The starting design was a 122-residue nanobody, modelled against 3-hydroxybutyrate dehydrogenase with all three CDRs and part of its framework touching the target.

Target sequence: MVKDKVVFVTGAASGIGKQIAESFLKNGAKVMFSDINQEALNNTITELQKKGYDCMSVKCDVTKEEEINHAIDKTVEKYGRLDILINNAGLQHVSMIEDFPTDKFEFMIKIMLTAPFIATKKAFPIMKKQGFGRIINMASINGVIGFAGKAAYNSAKHGLIGLTKVAALEAADSGITVNALCPGYVDTPLVRGQFNDLSKTRNIPLENVLEEVLYPLVPQKRLLDVQEIADYAMFLASDNAKGITGQACLLDGGYTAQ

Starting nanobody: QVQLVESGGGLVQAGGSLRLSCAASGSISRFNEVGWYRQAPGKQRELVAVIFSGGITYYADSVEGRSTISSDNAKNTVYLQLSSLKPEDTAVYYCNANVEDSPILGRFKDYWGQGTQVTVSS

Folding the sequences together gives this model.
Amino acid sequence: MVKDKVVFVTGAASGIGKQIAESFLKNGAKVMFSDINQEALNNTITELQKKGYDCMSVKCDVTKEEEINHAIDKTVEKYGRLDILINNAGLQHVSMIEDFPTDKFEFMIKIMLTAPFIATKKAFPIMKKQGFGRIINMASINGVIGFAGKAAYNSAKHGLIGLTKVAALEAADSGITVNALCPGYVDTPLVRGQFNDLSKTRNIPLENVLEEVLYPLVPQKRLLDVQEIADYAMFLASDNAKGITGQACLLDGGYTAQ
Amino acid sequence: QVQLVESGGGLVQAGGSLRLSCAASGSISRFNEVGWYRQAPGKQRELVAVIFSGGITYYADSVEGRSTISSDNAKNTVYLQLSSLKPEDTAVYYCNANVEDSPILGRFKDYWGQGTQVTVSS
Repeated sequence: MVKDKVVFVTGAASGIGKQIAESFLKNGAKVMFSDINQEALNNTITELQKKGYDCMSVKCDVTKEEEINHAIDKTVEKYGRLDILINNAGLQHVSMIEDFPTDKFEFMIKIMLTAPFIATKKAFPIMKKQGFGRIINMASINGVIGFAGKAAYNSAKHGLIGLTKVAALEAADSGITVNALCPGYVDTPLVRGQFNDLSKTRNIPLENVLEEVLYPLVPQKRLLDVQEIADYAMFLASDNAKGITGQACLLDGGYTAQ
Repeated sequence: QVQLVESGGGLVQAGGSLRLSCAASGSISRFNEVGWYRQAPGKQRELVAVIFSGGITYYADSVEGRSTISSDNAKNTVYLQLSSLKPEDTAVYYCNANVEDSPILGRFKDYWGQGTQVTVSS
């Protein structure tokens, strides 16, 4: 689906971004990994290049427009084109609104909304000249529904779906699609560790914690596998998804259908 | 429960440098974020710098360009390096850890150290 496509991924040194980028490599794509964490990037790239994958890395602080522009320019310099942009960089802070530091709110907007805008702005001339592009904005179920305590994250992810719609309309006749991928709760070491800690703190079996906390929210009564997220991203990036654009593409185990 | 112990404060001449340390009683790799706040006499506590679990860092404008926050997960310690210190940096510096208690229920706990005094003389 993505063989020989050139991919640029933000937030790619760890977590879901890293696993998505690796899944694209395993399917024959050429991937530029970007992240602010240079050491984690170096470790990741060294391992993958030893396995024969066609990948590189570039340090990128997505709060800096010039660094986003530079990272995309490096991608085009190395691989001759940019086919797929994955805006994945993100972070979380949870606090009630009256206690939420304003500058932290603004910082989160920069990373999860302004940065995708800047990357899209940079990518569009390249993709329009090519007559092909795929932009995947990593949003969340928190881009379509609310969650108490997550004012900055929810605002950024809702705004990102708005940006997705506008960008898709502007690029509709250029062979470019723009979509937001909206995952629910994903099985990661961090999330699994948090459930285990909660089981210990409450002195109850893990299954009882899952029944109390996860199952009321998620009809499928499970965490998503990261590979499900990667598979959906690869489908959205493929030629077979040319009719999907401007969408909030949910993958949530039924969470938002309720 | 998480306990945080700050160290490295003291009296410093303007233009000098300090490294503050925040030692945690638990694994900092499980924290959502660890940060430094400061409070000068008669002022509200203000954010100085934060390192998030993914390695993303934030710096307040007042210290950007002259500060570095970093973590050592093996020692469960977060550091704040301050350079080019100014009298305006005089404050009690507090370590804060934000630990997600229940990610699906949106519950977080903030833990605070007792603070370390930094005094910058002109």

Residues are numbered sequentially along each chain, without an antibody numbering scheme. In CDR1, Arg30 and Glu33 formed salt bridges with the target's Asp197 and Lys104, respectively. The CDR2 residues Phe52, Ile56 and Tyr58 gathered around the target's Phe107, while Ile104 of CDR3 lay against a hydrophobic target patch of Tyr185, Phe195, Val213, Leu214 and Leu217. All structures and binding outcomes described here were computed, and none was measured. Each variant was built on the running best and compared with it.

The first variant combined D101L and F108Y in CDR3. Asp101 had only grazed the target's Leu198, and Phe108 had rested on its Val94. The result was a far better predicted binder and became the running best. Tyr108 extended over the target's Ser95 and hydrogen-bonded to the backbone of Met96, while Leu101 made only slight contact. The gain may have come from this broader contact, from removing a charge beside a leucine, or from both.

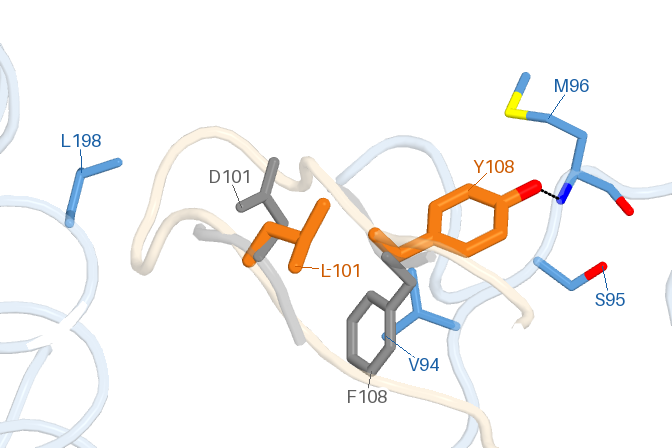
F108Y and D101L beside the target's Val94, Ser95, Met96 and Leu198, with old side chains gray, new ones orange and target residues blue. Dashes in these pictures mark polar contacts in a single prediction; the description keeps to bonds found in a majority of the models.

E33Q and G54T came next. Glu33 had hydrogen-bonded to the target's His93 and paired with its Lys104; Gly54 had scarcely reached its Asn37. This variant was a poorer predicted binder. Gln33 hydrogen-bonded to both former partners but, being neutral, could not form the salt bridge, a plausible cost that the faint contacts of Thr54 did not offset.

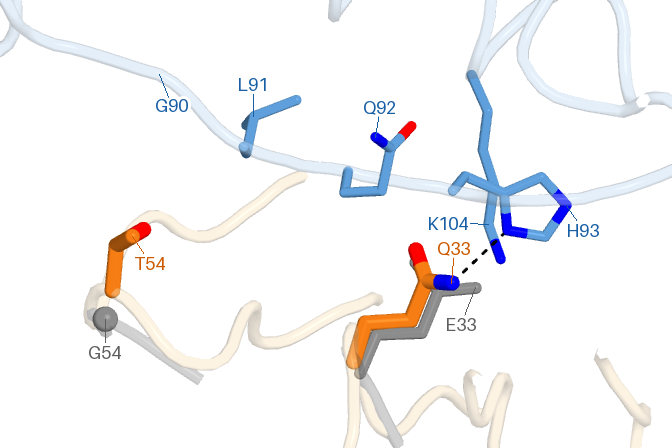
E33Q and G54T with the target's Gly90, Leu91, Gln92, His93 and Lys104.

G55R and L105P replaced a glycine that brushed the target's Ile36 and a leucine packed on its Val213. Together they gave a poorer predicted binder. Arg55 formed a salt bridge with the target's Asp35, but Pro105 lay against Phe147 instead of Val213, and the binder's Ile104 lost the target's Tyr185 and Leu214. Proline restricts the backbone and may have displaced this part of CDR3.

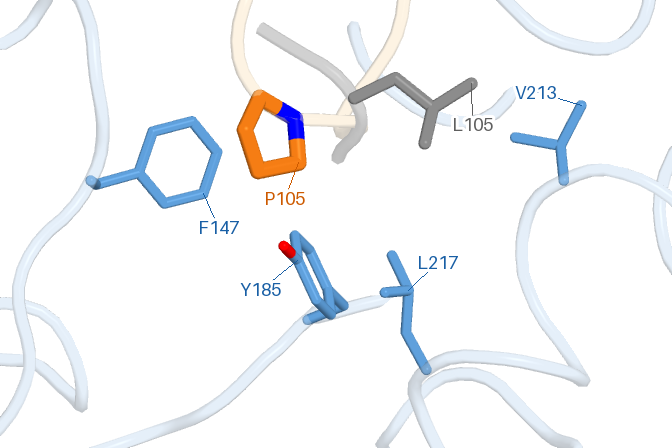
L105P with the target's Phe147, Tyr185, Val213 and Leu217.

F52Y and Y108F added a hydroxyl to one ring and removed it from another. Phe52 had packed on the target's Leu91, Lys104 and Phe107, and Tyr108 had bonded to its Met96 backbone. The variant was neither a better nor a poorer predicted binder. Tyr52 kept Leu91 and Phe107, while Phe108 lost the hydrogen bond but packed from Val94 to Met96 and on Gly149. The rings apparently mattered more than their hydroxyls, unless opposing effects cancelled.

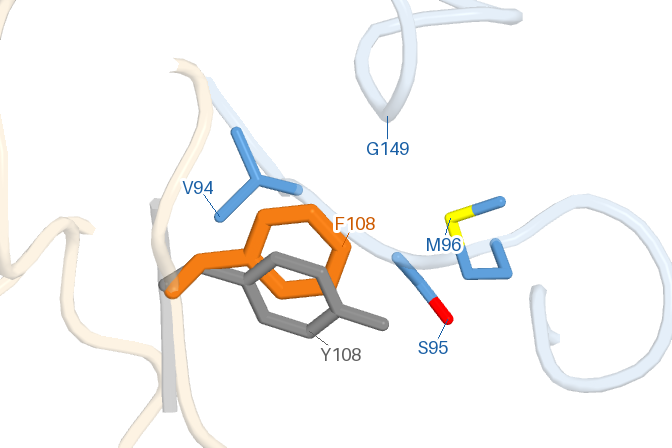
Y108F with the target's Val94, Ser95, Met96 and Gly149.

R30F and Y58F altered the arginine paired with the target's Asp197 and the tyrosine hydrogen-bonded to its Asp103. As a predicted binder, the variant was about level with the running best. Both polar interactions disappeared, but Phe30 packed on the target's Pro189, Leu190 and Gly193, and Phe58 stayed against Asp103 and Phe107. Nonpolar packing may have made up the difference.

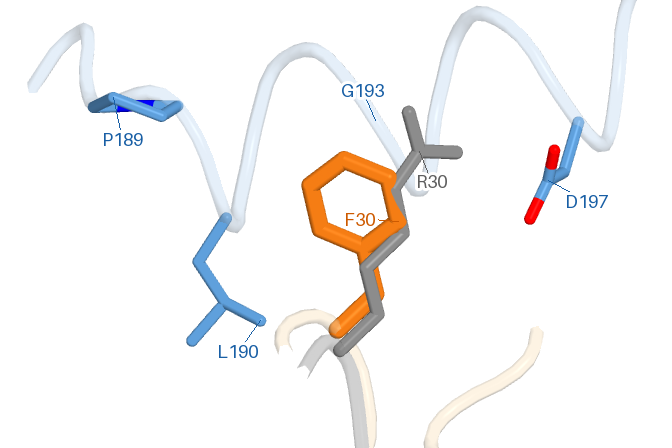
R30F with the target's Pro189, Leu190, Gly193 and Asp197.

G55R was then paired with P103A, changing the glycine near the target's Ile36 and a proline resting on its Gln194 and Phe195. A comparable predicted binder resulted. Arg55 bonded to the target's Ser14 and Asp35, and the Ala103 backbone to Gln194. These gains may have been balanced by lost packing at the binder's Ile56 and Ile104. The result also hinted that proline had been the costlier mutation in the earlier G55R variant.

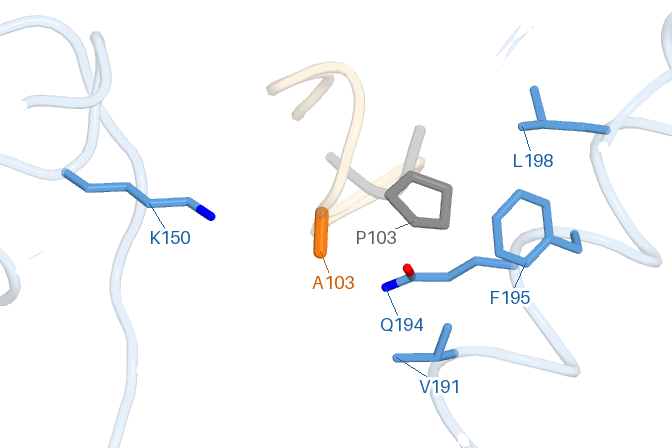
P103A with the target's Lys150, Val191, Gln194, Phe195 and Leu198.

E33D and F52Y changed two residues that both touched the target's Lys104, with Glu33 also bonded to His93 and Phe52 packed on Leu91 and Phe107. This combination was a better predicted binder, and both mutations were carried forward. The shorter Asp33 preserved the hydrogen bond and salt bridge, and Tyr52 kept Leu91 and Phe107. The binder's Val50 now packed on Lys104, although its Tyr37 lost a hydrogen bond there. A better fit around the lysine is possible, but the contacts did not clearly explain the gain.

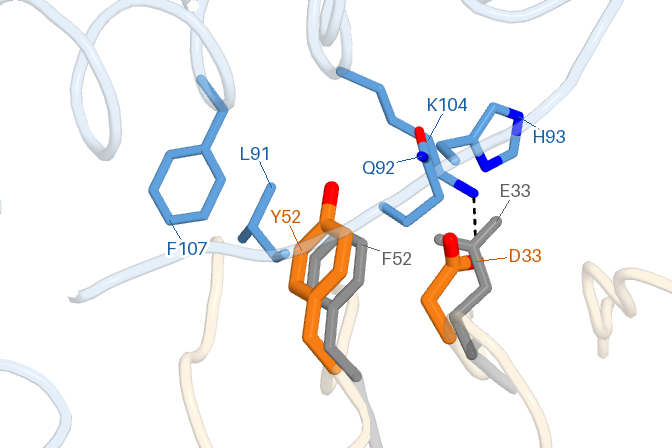
F52Y and E33D with the target's Leu91, Gln92, His93, Lys104 and Phe107.

Y52F and G106D acted on the tyrosine lying on the target's Leu91 and Phe107 and a glycine in marginal contact with its Phe147. The variant was much the same as a predicted binder. Phe52 regained Lys104, and Asp106 packed on the target's Phe147 and Ala148. Either ring thus seemed acceptable at position 52, pointing tentatively to Asp33 as the source of the preceding gain.

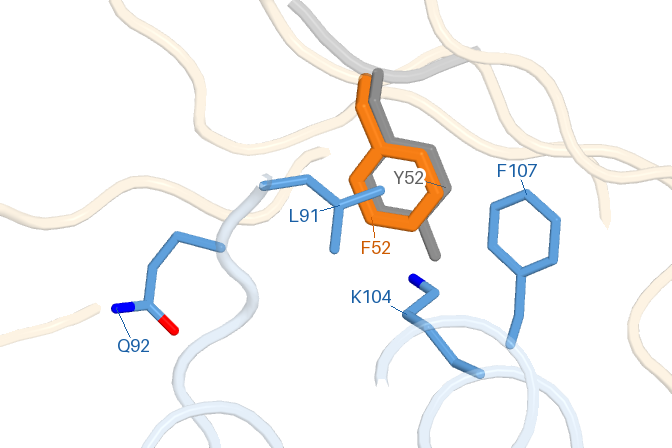
Y52F with the target's Leu91, Gln92, Lys104 and Phe107.

N32L and P103S replaced residues packed on the target's Gln92 and Gln194, respectively. They produced an equivalent predicted binder. Leu32 kept Gln92 and reached His93 and Val94, while Ser103 hydrogen-bonded to the target's Lys150 and Gln194. Packing was lost elsewhere in CDR3, which may have cancelled any benefit.

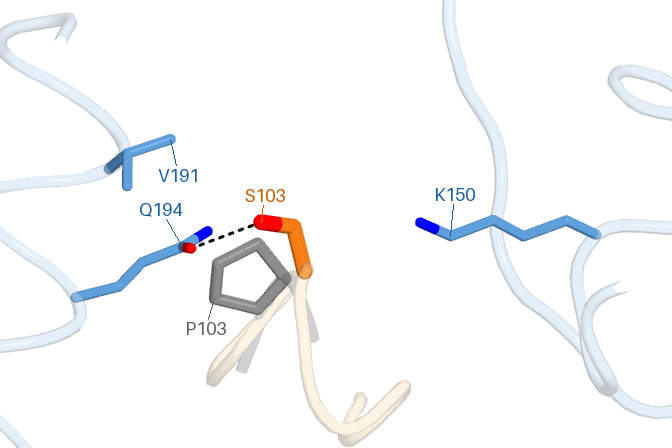
P103S with the target's Lys150, Val191 and Gln194.

Another variant carried R30Q and Y108V. Arg30 had engaged the target's Leu190, Gly193 and Asp197, and Tyr108 had covered its Val94, Ser95 and Met96. The pair made a poorer predicted binder. Gln30 retained only Leu190 and Val108 only Val94. Unlike the phenylalanines tried at these positions, neither offered new packing in exchange, so either could have contributed.

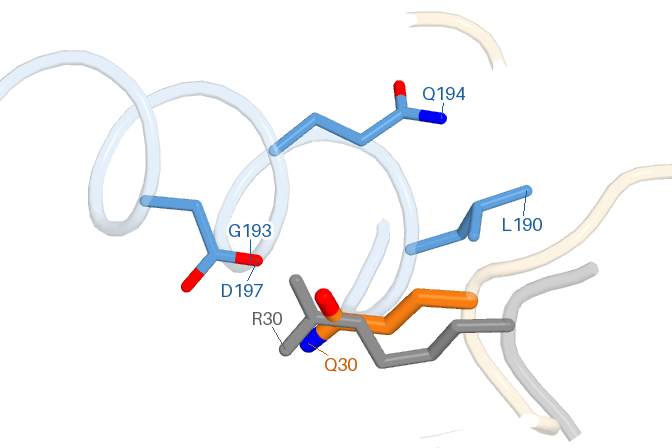
R30Q with the target's Leu190, Gly193, Gln194 and Asp197.

G55V and R107V changed the glycine beside the target's Ile36 and an arginine close to the like-charged target residue Arg202. The outcome was a poorer predicted binder, despite the removal of that possible repulsion. Val107 found no lasting contact, and Val55 packed on the target's Asn37. The binder's Ile56 lost Ile111 and its Tyr108 no longer packed on Met96, but each loss had also occurred in a neutral variant, so the cause remained uncertain.

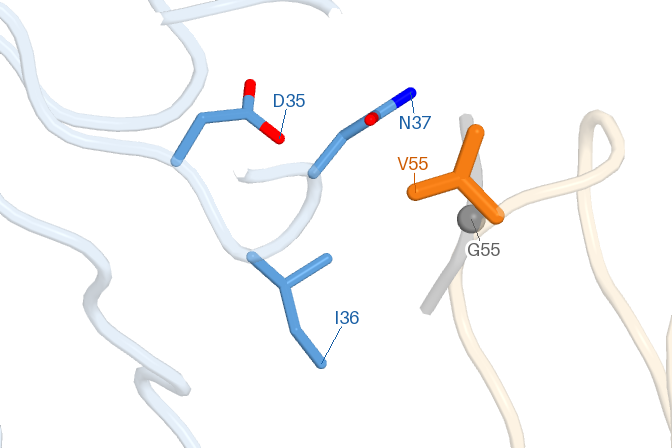
G55V with the target's Asp35, Ile36 and Asn37.

N32A and D33E altered adjacent CDR1 residues, the first packed on the target's Gln92 and the second bonded to its His93 and Lys104. This was a far poorer predicted binder. Ala32 had no stable contact, and although Glu33 kept both polar interactions, the binder's Val50 and Ile56 lost packing. Giving up Gln92 and returning to the longer acid may both have been costly.

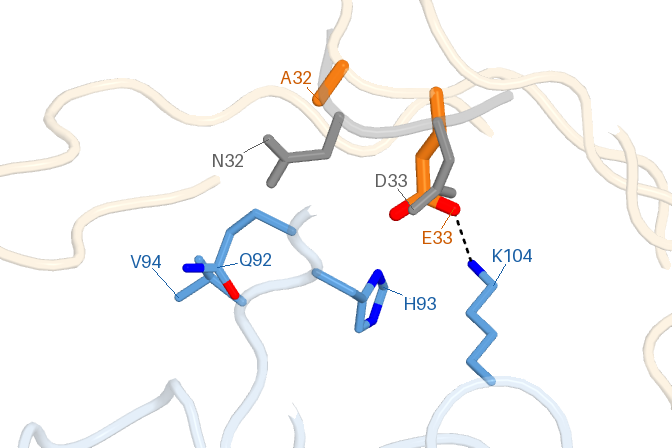
D33E and N32A with the target's Gln92, His93, Val94 and Lys104.

Y52I and Y108I exchanged the rings lying on the target's Leu91 and Phe107 and on its Val94 to Met96 stretch. A far poorer predicted binder emerged. Ile52 still touched both former partners, but the binder's Ile56 lost Leu91, and Ile108 fell short of Met96. Hydrophobicity alone appeared insufficient at one or both sites, perhaps because a branched chain cannot reproduce the broad face of a ring.

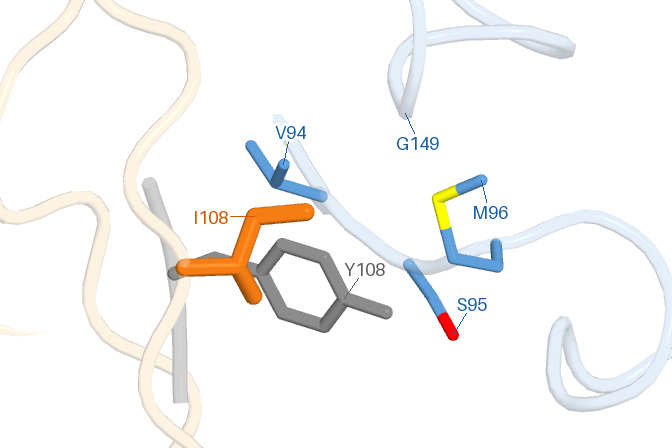
Y108I with the target's Val94, Ser95, Met96 and Gly149.

N32S and G54S placed serines where Asn32 had packed on the target's Gln92 and Gly54 had skirted its Asp35 and Asn37. The variant proved a poorer predicted binder. Both serines made only glancing contacts. Taken with the alanine and leucine variants, this suggested that position 32 needed enough bulk to pack on Gln92, although losing Gly54 may also have hurt.

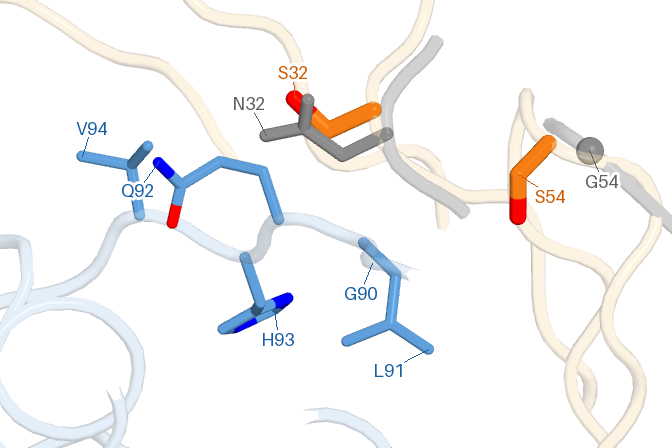
N32S and G54S with the target's Gly90, Leu91, Gln92, His93 and Val94.

Y58N and Y108S removed one tyrosine from the target's Asp103 and Phe107 and another from its Val94 to Met96 stretch. These mutations yielded a poorer predicted binder. Asn58 touched only Phe107, and Ser108 only Val94, albeit with a hydrogen bond to its backbone. Since phenylalanine had been tolerated at both positions, lost ring packing was the likelier cause than lost hydroxyl bonds.

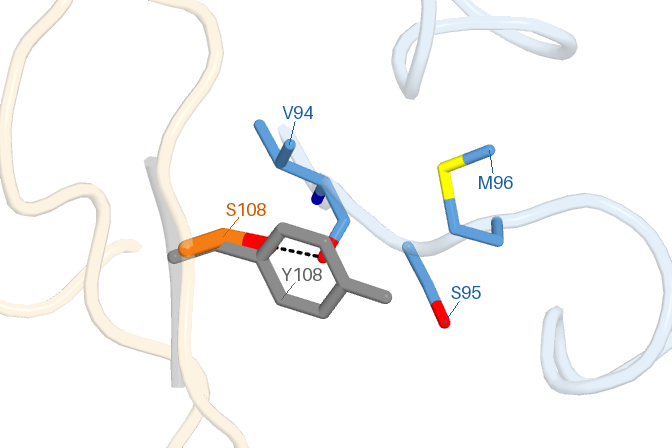
Y108S with the target's Val94, Ser95 and Met96.

D33T and D110T neutralized the aspartate bonded to the target's His93 and Lys104 and another that barely met its His93 and Ser95. The variant was a far poorer predicted binder. Thr33 kept a hydrogen bond to Lys104 but lost the salt bridge and His93, and Thr110 made no persistent contact. As with E33Q, the missing charge at position 33 was a likely cause, although neither mutation was tested alone.

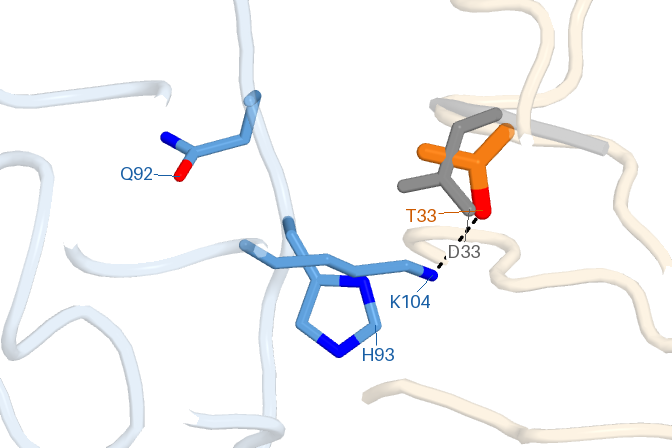
D33T with the target's Gln92, His93 and Lys104.

The best design overall was the seventh variant, carrying E33D, F52Y, D101L and F108Y. It was a far better predicted binder than the starting nanobody, and its interface was modelled with confidence.

Final nanobody: QVQLVESGGGLVQAGGSLRLSCAASGSISRFNDVGWYRQAPGKQRELVAVIYSGGITYYADSVEGRSTISSDNAKNTVYLQLSSLKPEDTAVYYCNANVELSPILGRYKDYWGQGTQVTVSS

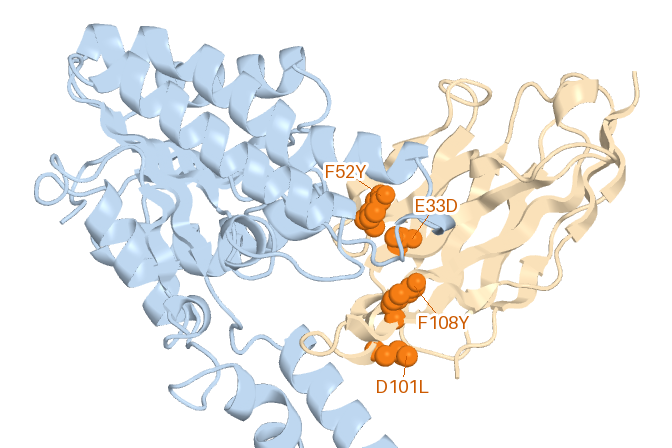
The final complex, with the target pale blue, the binder pale orange and the side chains that differ from the start shown as orange spheres.

Because mutations came in pairs, preferences at single positions remain inferences. The predictions favored an acid at binder position 33, probably aspartate, facing the target's His93 and Lys104. They favored aromatic rings at position 52 against the target's Leu91 and Phe107, at 58 against Asp103 and Phe107, and at 108 along Val94 to Met96, with tyrosine and phenylalanine both accepted. Asparagine or leucine suited position 32, and arginine or phenylalanine position 30. The binder's Ile56 and Ile104, never mutated, supplied hydrophobic packing, and Leu101 was retained without its contribution being isolated. The changes to avoid, on these predictions, were neutralizing position 33, shrinking position 32, replacing the rings with smaller side chains and, less certainly, adding a side chain at Gly54 or placing proline at 105.